A helical leucine lay at the heart of the site on the phage-like protein from Citrobacter freundii, touched by both chains of an antibody Fv. Every structure and binding outcome here was computed rather than measured.

Target sequence: MPELLRELKWSPDGCIVESIPAGVYSDGELPARAEKIATELGIIQFDGGDVHVAAEPTPEPEPPKTKREKTK

Starting Fv: VH: EVKLVESGGGLVQPGGSRKLSCAASGFTLNDYFMAWVRQAPGKGPEWVAFILKDLPLTYYADTVTGRFTISRENAKNTLYLEMSSLRSEDTAMYYCARRGPMDEDARVFDYWGQGTSVTVSS VL: DVVMTQTPLSLPVSLGDQASISCRSSQSLLDRNGDQLLHWYLQKPGQSPKLLIYKASNRFSGVPDRFSGSGSGTDFTLKISRVEAEDLGVYFCSQGLQLPRTFGGGTKLEIK

Predicted structure:
């Protein structure tokens, strides 16, 4: 179960900035690009052993409550 | 050749403001996570702020949140740090740094500028 | 925050000596890809830090092969096989796993 240690600011479409709150999420619940950015920043951690690879999310779960921001 | 050159430091009064610049050459700023990192005299470096590649999404150390703003101007290939409400503990050499190498996901500061000194003193 | 602890604080050497610097982290620096996100920098007198070693053991471009890094988890070592005058300065370790990025307090390599 991934945990965001801080709020993640990211853009799903390259235009609108959204926020994913800090907290614990189910495997596959976070969008893959959001997880990658959070990993690169160092604001996400995972429970031991199992890697995200076992969850192949064809449908991604809706992220938890997010705030929209305009990028321009 | 990758080069980063900081400017805009100097002596400032407590509560004052300063805007630092970092001119980049040899690469495109927008293609990299960029950081400001500071180093107080006799101390190890301290990360201050990140700005992500592509979009201007920003993250700050708790010690500067609400007082400092990192930004970039892509047309000038220049990174900025706006500092306000300066305190004596903000006294440091301020470096801009590039996160790289991009293709290895190393999450390391591979190039640093020479720094610009900020002294906050009564 | 991940705390980085370096020993020794000062390391006096003669030119040509071997040198060994220790860095310990308050938690494992192993990431999901199996990389050890521990990095080493050298700050020569009057200069900014320069990257030497990334991911525990990889030499950055232009770094001589007398520098080597090793270790895993929480315990890491930088070794210099034959110290040269250009190697003098302060060495810092740093972790790239978590925000805030954190650095050790430094090890000063200096002439006896």
């Amino acid at each position: 179960m991934p945990e965001l240690l801080r709020e993640l600011k990211w853009s799903p479409d390259g235009c609108i900035v959204e926020s994913i709150p800090a907290g614990v999420y189910s495997d596959g619940e976070l969008p893959a690009r959001a997880e990658k950015i959070a990993t690169e920043l160092g604001i996400i951690q995972f429970d031991g052993g199992d890697v995200h690879v076992a969850a192949e999310p064809t449908p991604e779960p809706e992220p938890p409550k997010t705030k929209r921001e305009k990028t321009k | 050749e990758v080069k980063l050159v900081e400017s805009g430091g100097g002596l400032v009064q407590p509560g004052g403001s300063r805007k630092l610049s970092c001119a980049a050459s040899g690469f495109t700023l927008n293609d990299y996570f960029m950081a400001w990192v500071r180093q107080a005299p006799g101390k190890g470096p301290e990360w201050v702020a990140f700005i992500l590649k592509d979009l201007p999404l920003t993250y700050y150390a708790d010690t500067v949140t609400g007082r400092f703003t990192i930004s970039r101007e892509n047309a000038k290939n220049t990174l900025y740090l706006e500092m306000s409400s300066l305190r004596s503990e903000d006294t440091a050499m301020y470096y801009c740094a590039r996160r790289g190498p991009m293709d290895e996901d190393a999450r390391v500061f591979d190039y640093w500028g020479q720094g610009t000194s900020v002294t906050v003193s009564s | 925050d991940v705390v980085m602890t370096q020993t020794p604080l000062s390391l006096p050497v003669s030119l040509g000596d071997q040198a060994s610097i220790s860095c310990r982290s308050s938690q494992s620096l192993l990431d999901r890809n199996g990389d050890q996100l521990l990095h080493w920098y050298l700050q020569k007198p009057g200069q900014s830090p320069k990257l030497l070693i990334y991911k525990a053991s990889n030499r950055f471009s232009g770094v001589p092969d007398r520098f080597s890094g090793s270790g895993s988890g929480t315990d890491f070592t930088l070794k210099i096989s034959r110290v040269e005058a250009e190697d003098l300065g302060v060495y810092f370790c740093s972790q790239g796993l978590q925000l805030p990025r954190t650095f050790g307090g430094g090890t000063k390599l200096e002439i006896k």

Antibody residues carry H: (heavy) or L: (light), target residues have no prefix, and numbering is sequential along each chain. At the start, that leucine, L41, met H:F33, H:L52 and H:Y59, while H:R107 and L:R101 hydrogen-bonded to the backbone of its helix. CDR-H2 ran along the strand containing K9, and CDR-L3 met the loop at G42.

## Round 1: CDR-L3

When L:L99Y was applied, predicted binding weakened sharply. The leucine had rested against I43 and shared a main-chain hydrogen bond with G42. The variant could not be placed reliably, so crowding by the larger ring was only a possible explanation.

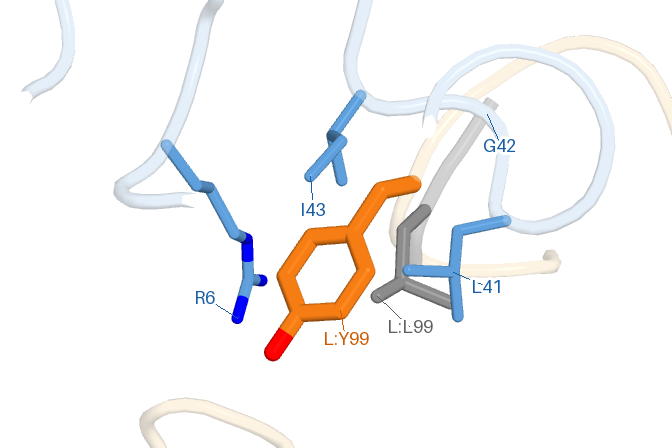
L:L99Y is overlaid on the earlier pose near R6, L41, G42 and I43, with the old side chain gray, the new one orange and target residues blue. Dashes in these pictures mark polar contacts in a single prediction; the text counts only contacts that most of the models share.

## Round 2: CDR-L1 and CDR-L3

L:N33D with L:Q98R was predicted to enhance affinity, and both substitutions entered the running best. The glutamine had only grazed the target, whereas the longer arginine lay against L5 and Q45 and hydrogen-bonded to the I44 backbone. Neither L:N33 nor L:D33 held a lasting contact, although the two substitutions' effects were not separated.

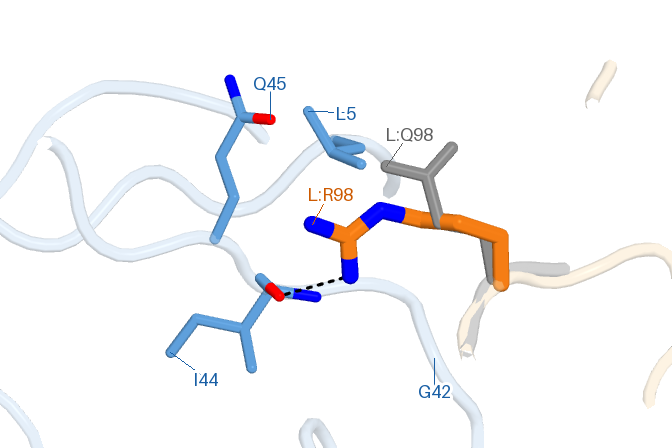
L:Q98R is shown with L5, G42, I44 and Q45.

## Round 3: CDR-H1 and CDR-H2

The expectation for H:F33K with H:P56R was weaker binding. The lysine traded aromatic packing on E40 and L41 for a salt bridge to E40. Unlike the proline, H:R56 engaged the target, touching V17 and hydrogen-bonding to S11 and the G14 and C15 backbone. The pose shifted, H:R99 bonded to the E40 backbone, and H:L52 left L41. The polar gains may not have repaid the lost cover over L41.

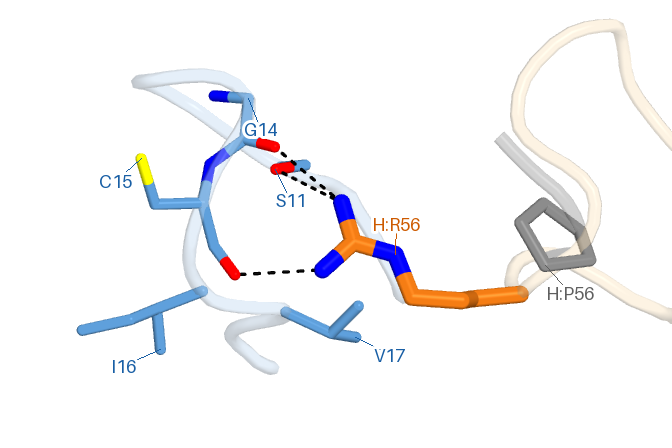
H:P56R is shown near S11, G14, C15 and V17, with the old binder overlaid on the new pose.

## Round 4: CDR-H2 and CDR-H3

The modelled interface after H:F50M and H:R107T was much less stable. The methionine, like the phenylalanine, merely brushed L41. The short threonine lost the arginine's hydrogen bond to the T39 backbone and its packing on E40. That loss seemed the likelier cause, and new bonds from H:R99 to the E40 backbone and L:R98 to Q45 did not compensate.

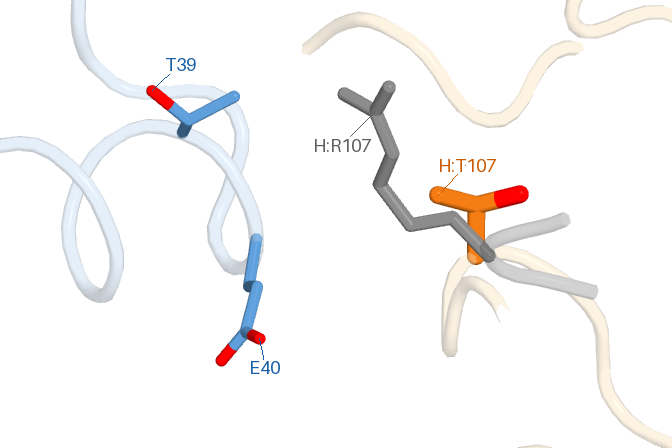
H:R107T is shown with T39 and E40.

## Round 5: CDR-H2

In the prediction, H:L57V looked neither better nor worse than the running best, and it was not kept. The smaller valine retained K9 and V17 but lost W10, while H:L55 gained S11. The W10 contact thus appeared dispensable.

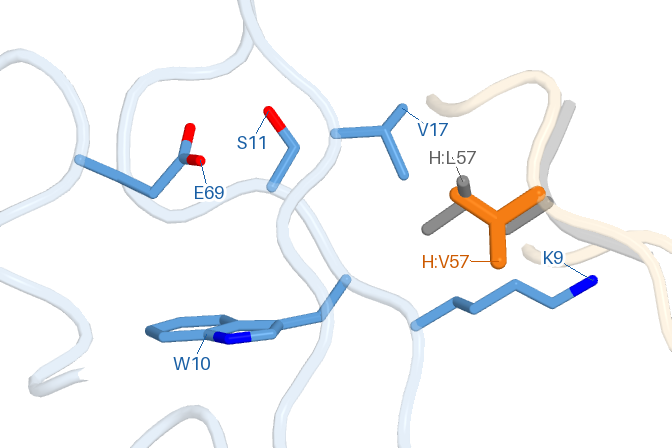
H:L57V is shown with K9, W10, S11 and V17.

## Round 6: CDR-H2 and CDR-L1

When H:F50Y and L:R32L were applied, computed binding weakened. The tyrosine turned a glancing contact with L41 into packing, while H:L52 lost that residue. L:L32 kept the arginine's contact with F46 and added G49 and D50. These mostly enlarged contacts did not explain the decline.

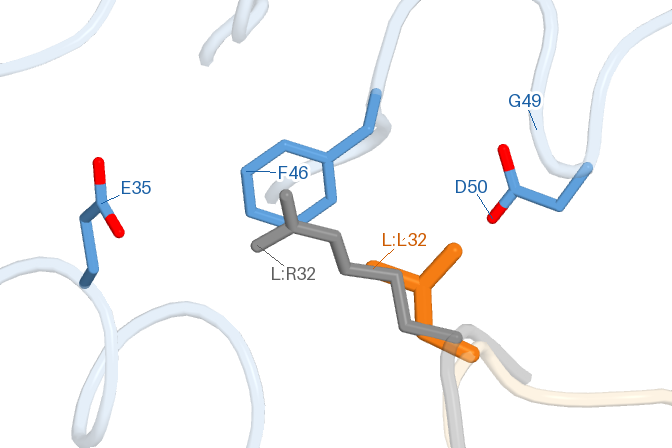
L:R32L is shown with E35, F46, G49 and D50.

## Round 7: CDR-H2 and CDR-L3

Together, H:L57F, H:Y59H and L:R101L were predicted to reduce affinity greatly. Previously, H:L57 had covered K9, W10 and V17, H:Y59 had bridged K9 and L41, and L:R101 had bonded to the E40 and L41 backbone. No dependable pose emerged, perhaps because strand and helix contacts were disturbed at once.

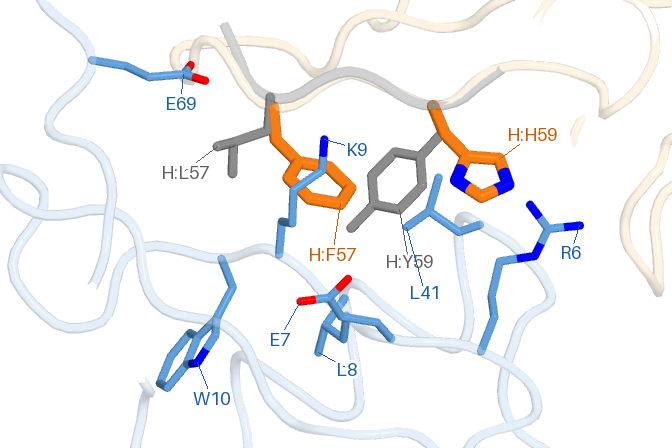
H:L57F and H:Y59H are overlaid on the earlier pose near K9, W10 and L41.

## Round 8: CDR-H2

The expectation for H:L55I was essentially unchanged binding, and the running best stood. The isoleucine, an equally sized hydrophobe, kept the contact with G14 and added S11 without evident benefit.

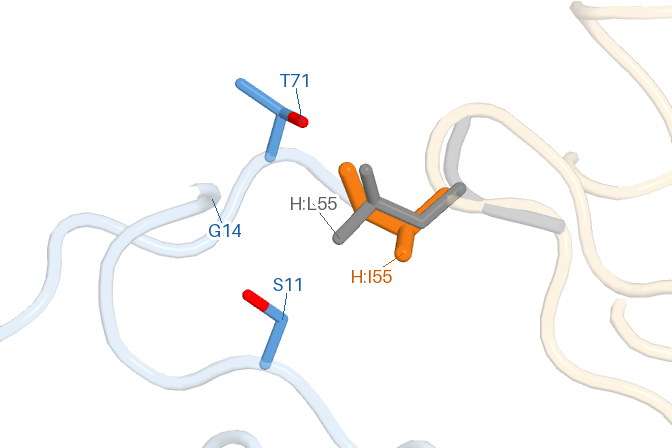
H:L55I is shown with S11, G14 and T71.

## Round 9: CDR-H2, CDR-L1 and CDR-L3

The modelled interface after H:Y59K, L:R32K and L:R98I was far less stable. The original residues had supplied, respectively, a hydrogen bond to the K9 backbone, packing on F46 and a hydrogen bond to the I44 backbone. The variant's placement was too uncertain to show which change mattered.

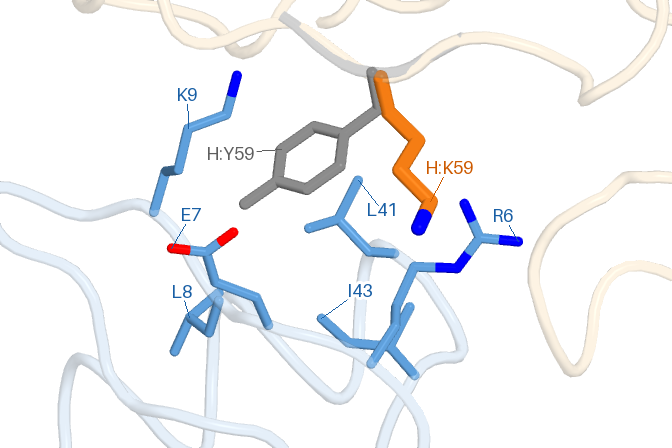
H:Y59K is overlaid on the earlier pose near K9, L41 and I43.

## Round 10: CDR-H1

The H:F33W variant looked like a better binder in the prediction and became the running best. Tryptophan lay against E40 and L41 as phenylalanine had, while L:L99 gained contact with L41 and H:L52 lost it. The broader indole ring probably covered this face of the helix more fully.

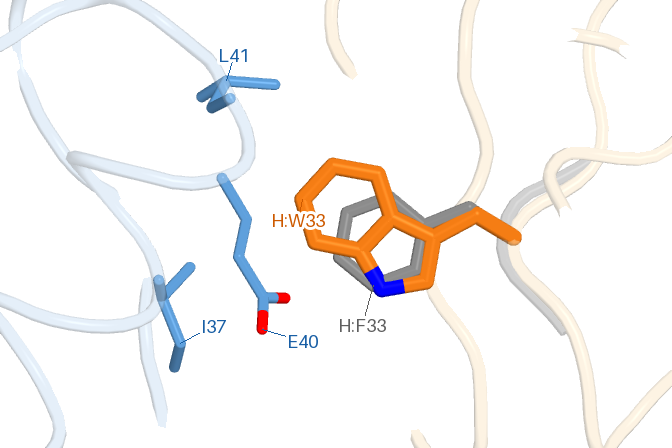
H:F33W is shown near I37, E40 and L41, with the old binder overlaid on the new pose.

## Round 11: CDR-H2 and CDR-L1

When H:T58A and L:D35N were applied, predicted binding stayed about the same, and neither was kept. Alanine preserved the hydrogen bond to K9, which used the antibody's main chain. Neither L:D35 nor L:N35 engaged the target steadily, and H:Y59 lost its packing on K9.

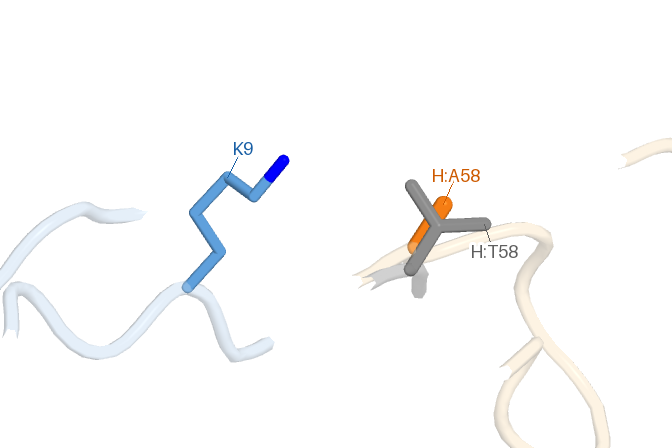
H:T58A is shown with K9.

## Round 12: CDR-H1, CDR-H3 and CDR-L3

The combination of H:W33F, H:R99Y and L:R98L was predicted to reduce affinity. The restored phenylalanine still met E40 and L41 but reversed the favorable substitution of round 10. H:R99Y exchanged packing and a salt bridge with E40 for a hydrogen bond to its backbone. L:L98 touched Q45 but lost the bond to I44. Any of the three could have contributed.

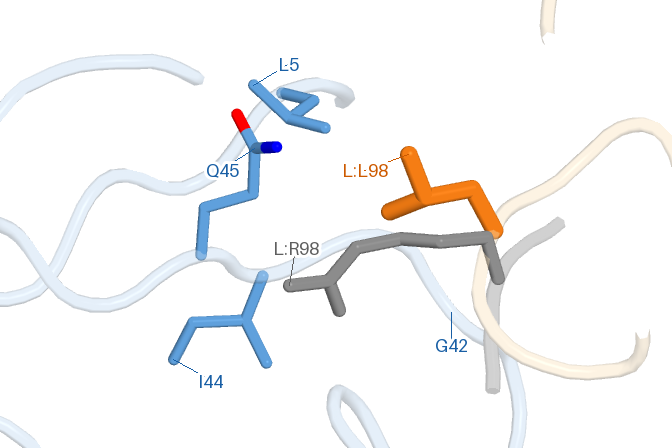
L:R98L is shown with L5, G42, I44 and Q45.

## Round 13: CDR-H2

The modelled interface after H:L55I, H:P56D and H:L57V was more stable, and all three were carried forward. H:I55 met S11, C15 and V17 in place of G14, H:V57 retained K9 and V17 but not W10, and H:W33 reached I37. H:D56, like the proline, made no persistent contact. Because the two aliphatic substitutions had each been neutral in an earlier background, the gain may have come from their combination or from the loop relaxing without proline.

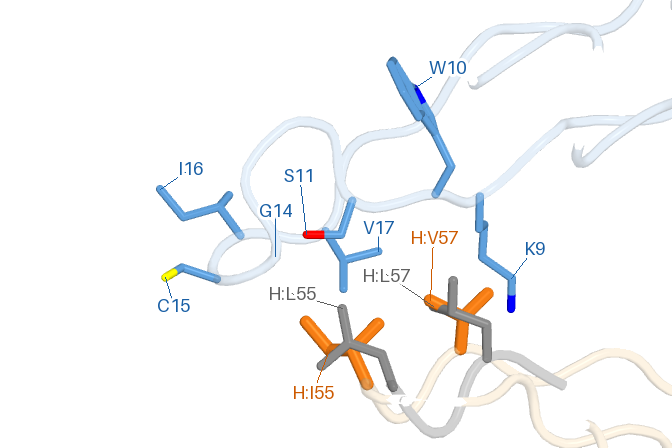
H:L55I and H:L57V are shown with K9, W10, S11, G14, C15 and V17.

## Round 14: CDR-H1 and CDR-L3

The variant with H:W33Y and L:R98I looked, in the prediction, like a much worse binder than the running best. The tyrosine hydrogen-bonded to E40 and kept L41 but lost I37. The isoleucine touched L5 and Q45 without bonding to I44. CDR-H2 contacts also changed: H:L52 regained L41 and H:Y59 reached E7 and I43, but H:I55 left C15, H:T58 lost its bond to K9, and H:Y59 no longer rested on K9. The disruption therefore seemed to spread beyond the substituted positions.

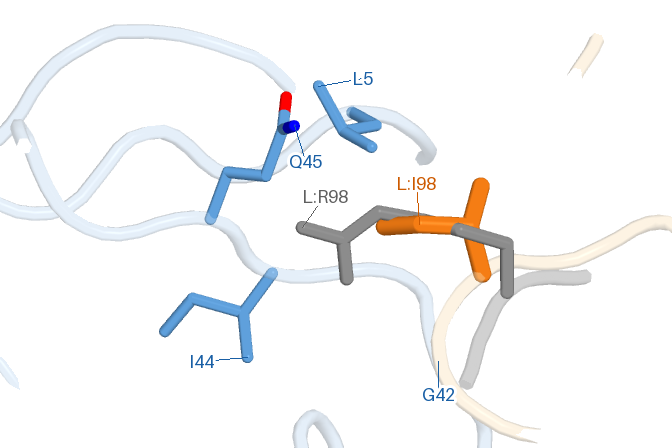
L:R98I is shown with L5, G42, I44 and Q45.

## Round 15: CDR-L3

When L:R101L was applied alone, computed binding weakened. The arginine had hydrogen-bonded to the E40 and L41 backbone, whereas leucine made no stable contact. H:R99 also swapped its E40 salt bridge for a bond to that backbone. Exposed carbonyls at a helix end suit a long, positively charged donor, which likely explained the preference.

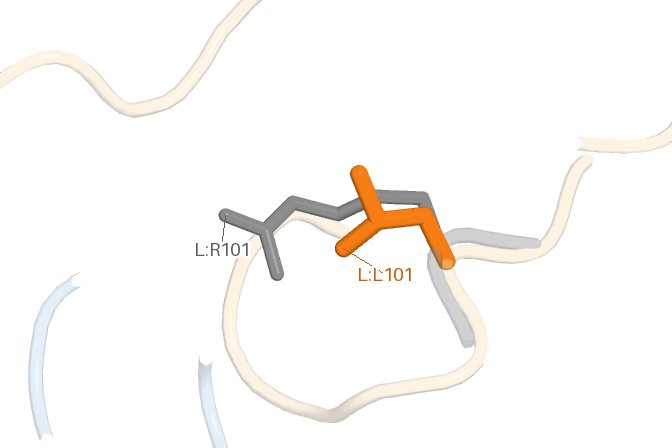
L:R101L is shown with the old binder overlaid on the new pose and no target residue near enough to draw.

## Round 16: CDR-H2

H:Y59E was predicted to reduce affinity. Glutamate still touched L41 but lost the tyrosine's packing on K9 and its bond to the K9 backbone, and H:W33 lost I37. No salt bridge to K9 appeared, suggesting that the ring's reach mattered more than complementary charge.

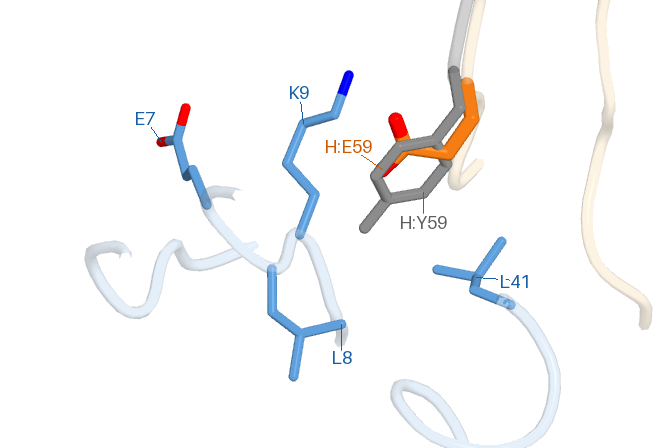
H:Y59E is shown with E7, L8, K9 and L41.

## Round 17: CDR-H3 and CDR-L3

The expectation for H:D103V, L:L97F and L:R98A was roughly unchanged binding, and none was kept. Neither H:D103 nor H:V103 held a contact, and L:F97 skimmed G42 as leucine had. L:A98 gave up L5 and the I44 bond, only grazing L41 and G42. The pose shifted, but the contacts did not explain why this loss was tolerated.

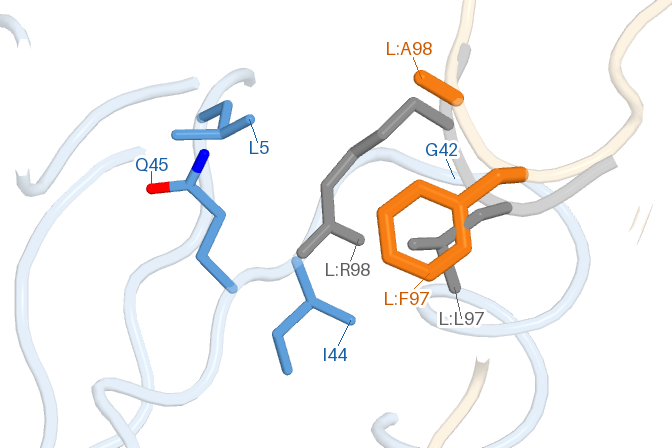
L:R98A and L:L97F are shown with L5, G42, I44 and Q45.

## Overall best design

The best design came from round 13 and carried H:F33W, H:L55I, H:P56D, H:L57V, L:N33D and L:Q98R. It had a confidently modelled interface and was predicted to bind far better than the start.

Final Fv: VH: EVKLVESGGGLVQPGGSRKLSCAASGFTLNDYWMAWVRQAPGKGPEWVAFILKDIDVTYYADTVTGRFTISRENAKNTLYLEMSSLRSEDTAMYYCARRGPMDEDARVFDYWGQGTSVTVSS VL: DVVMTQTPLSLPVSLGDQASISCRSSQSLLDRDGDQLLHWYLQKPGQSPKLLIYKASNRFSGVPDRFSGSGSGTDFTLKISRVEAEDLGVYFCSQGLRLPRTFGGGTKLEIK

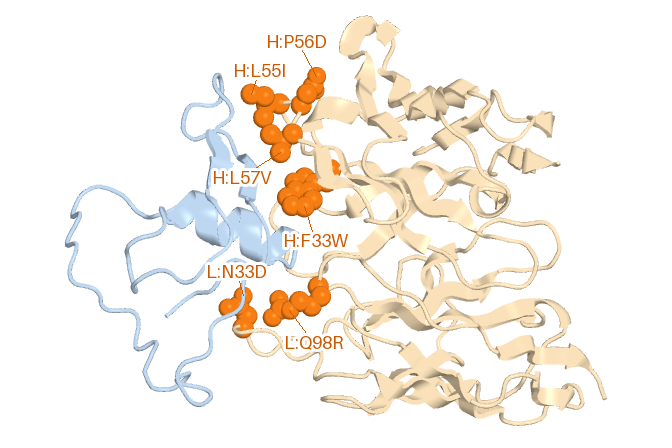
The final complex is shown with the target pale blue, the binder pale orange and side chains that differ from the start as orange spheres.

## What the predictions favored

At the target helix, the predictions favored a broad aromatic residue, H:W33, over I37, E40 and L41, together with arginines: L:R101 and H:R107 bonding to the backbone and H:R99 pairing with E40. Of these arginines, only L:R101 was tested alone. Along the strand and adjoining loop, they favored H:Y59 spanning K9 and L41, with the branched aliphatic H:I55 and H:V57 flanking H:D56 as a set. H:T58 acted through its main chain and tolerated alanine.

Beyond the helix, they favored L:L99 beside G42 and I43. L:R98 offered a bond to the I44 backbone, though a variant with alanine there fared about as well. The clearest substitutions to avoid were L:L99Y, L:R101L and H:Y59E. Combinations that shrank the ring at H:33 or shortened H:R107 also fared worse, and added contacts alone did not ensure better predicted binding.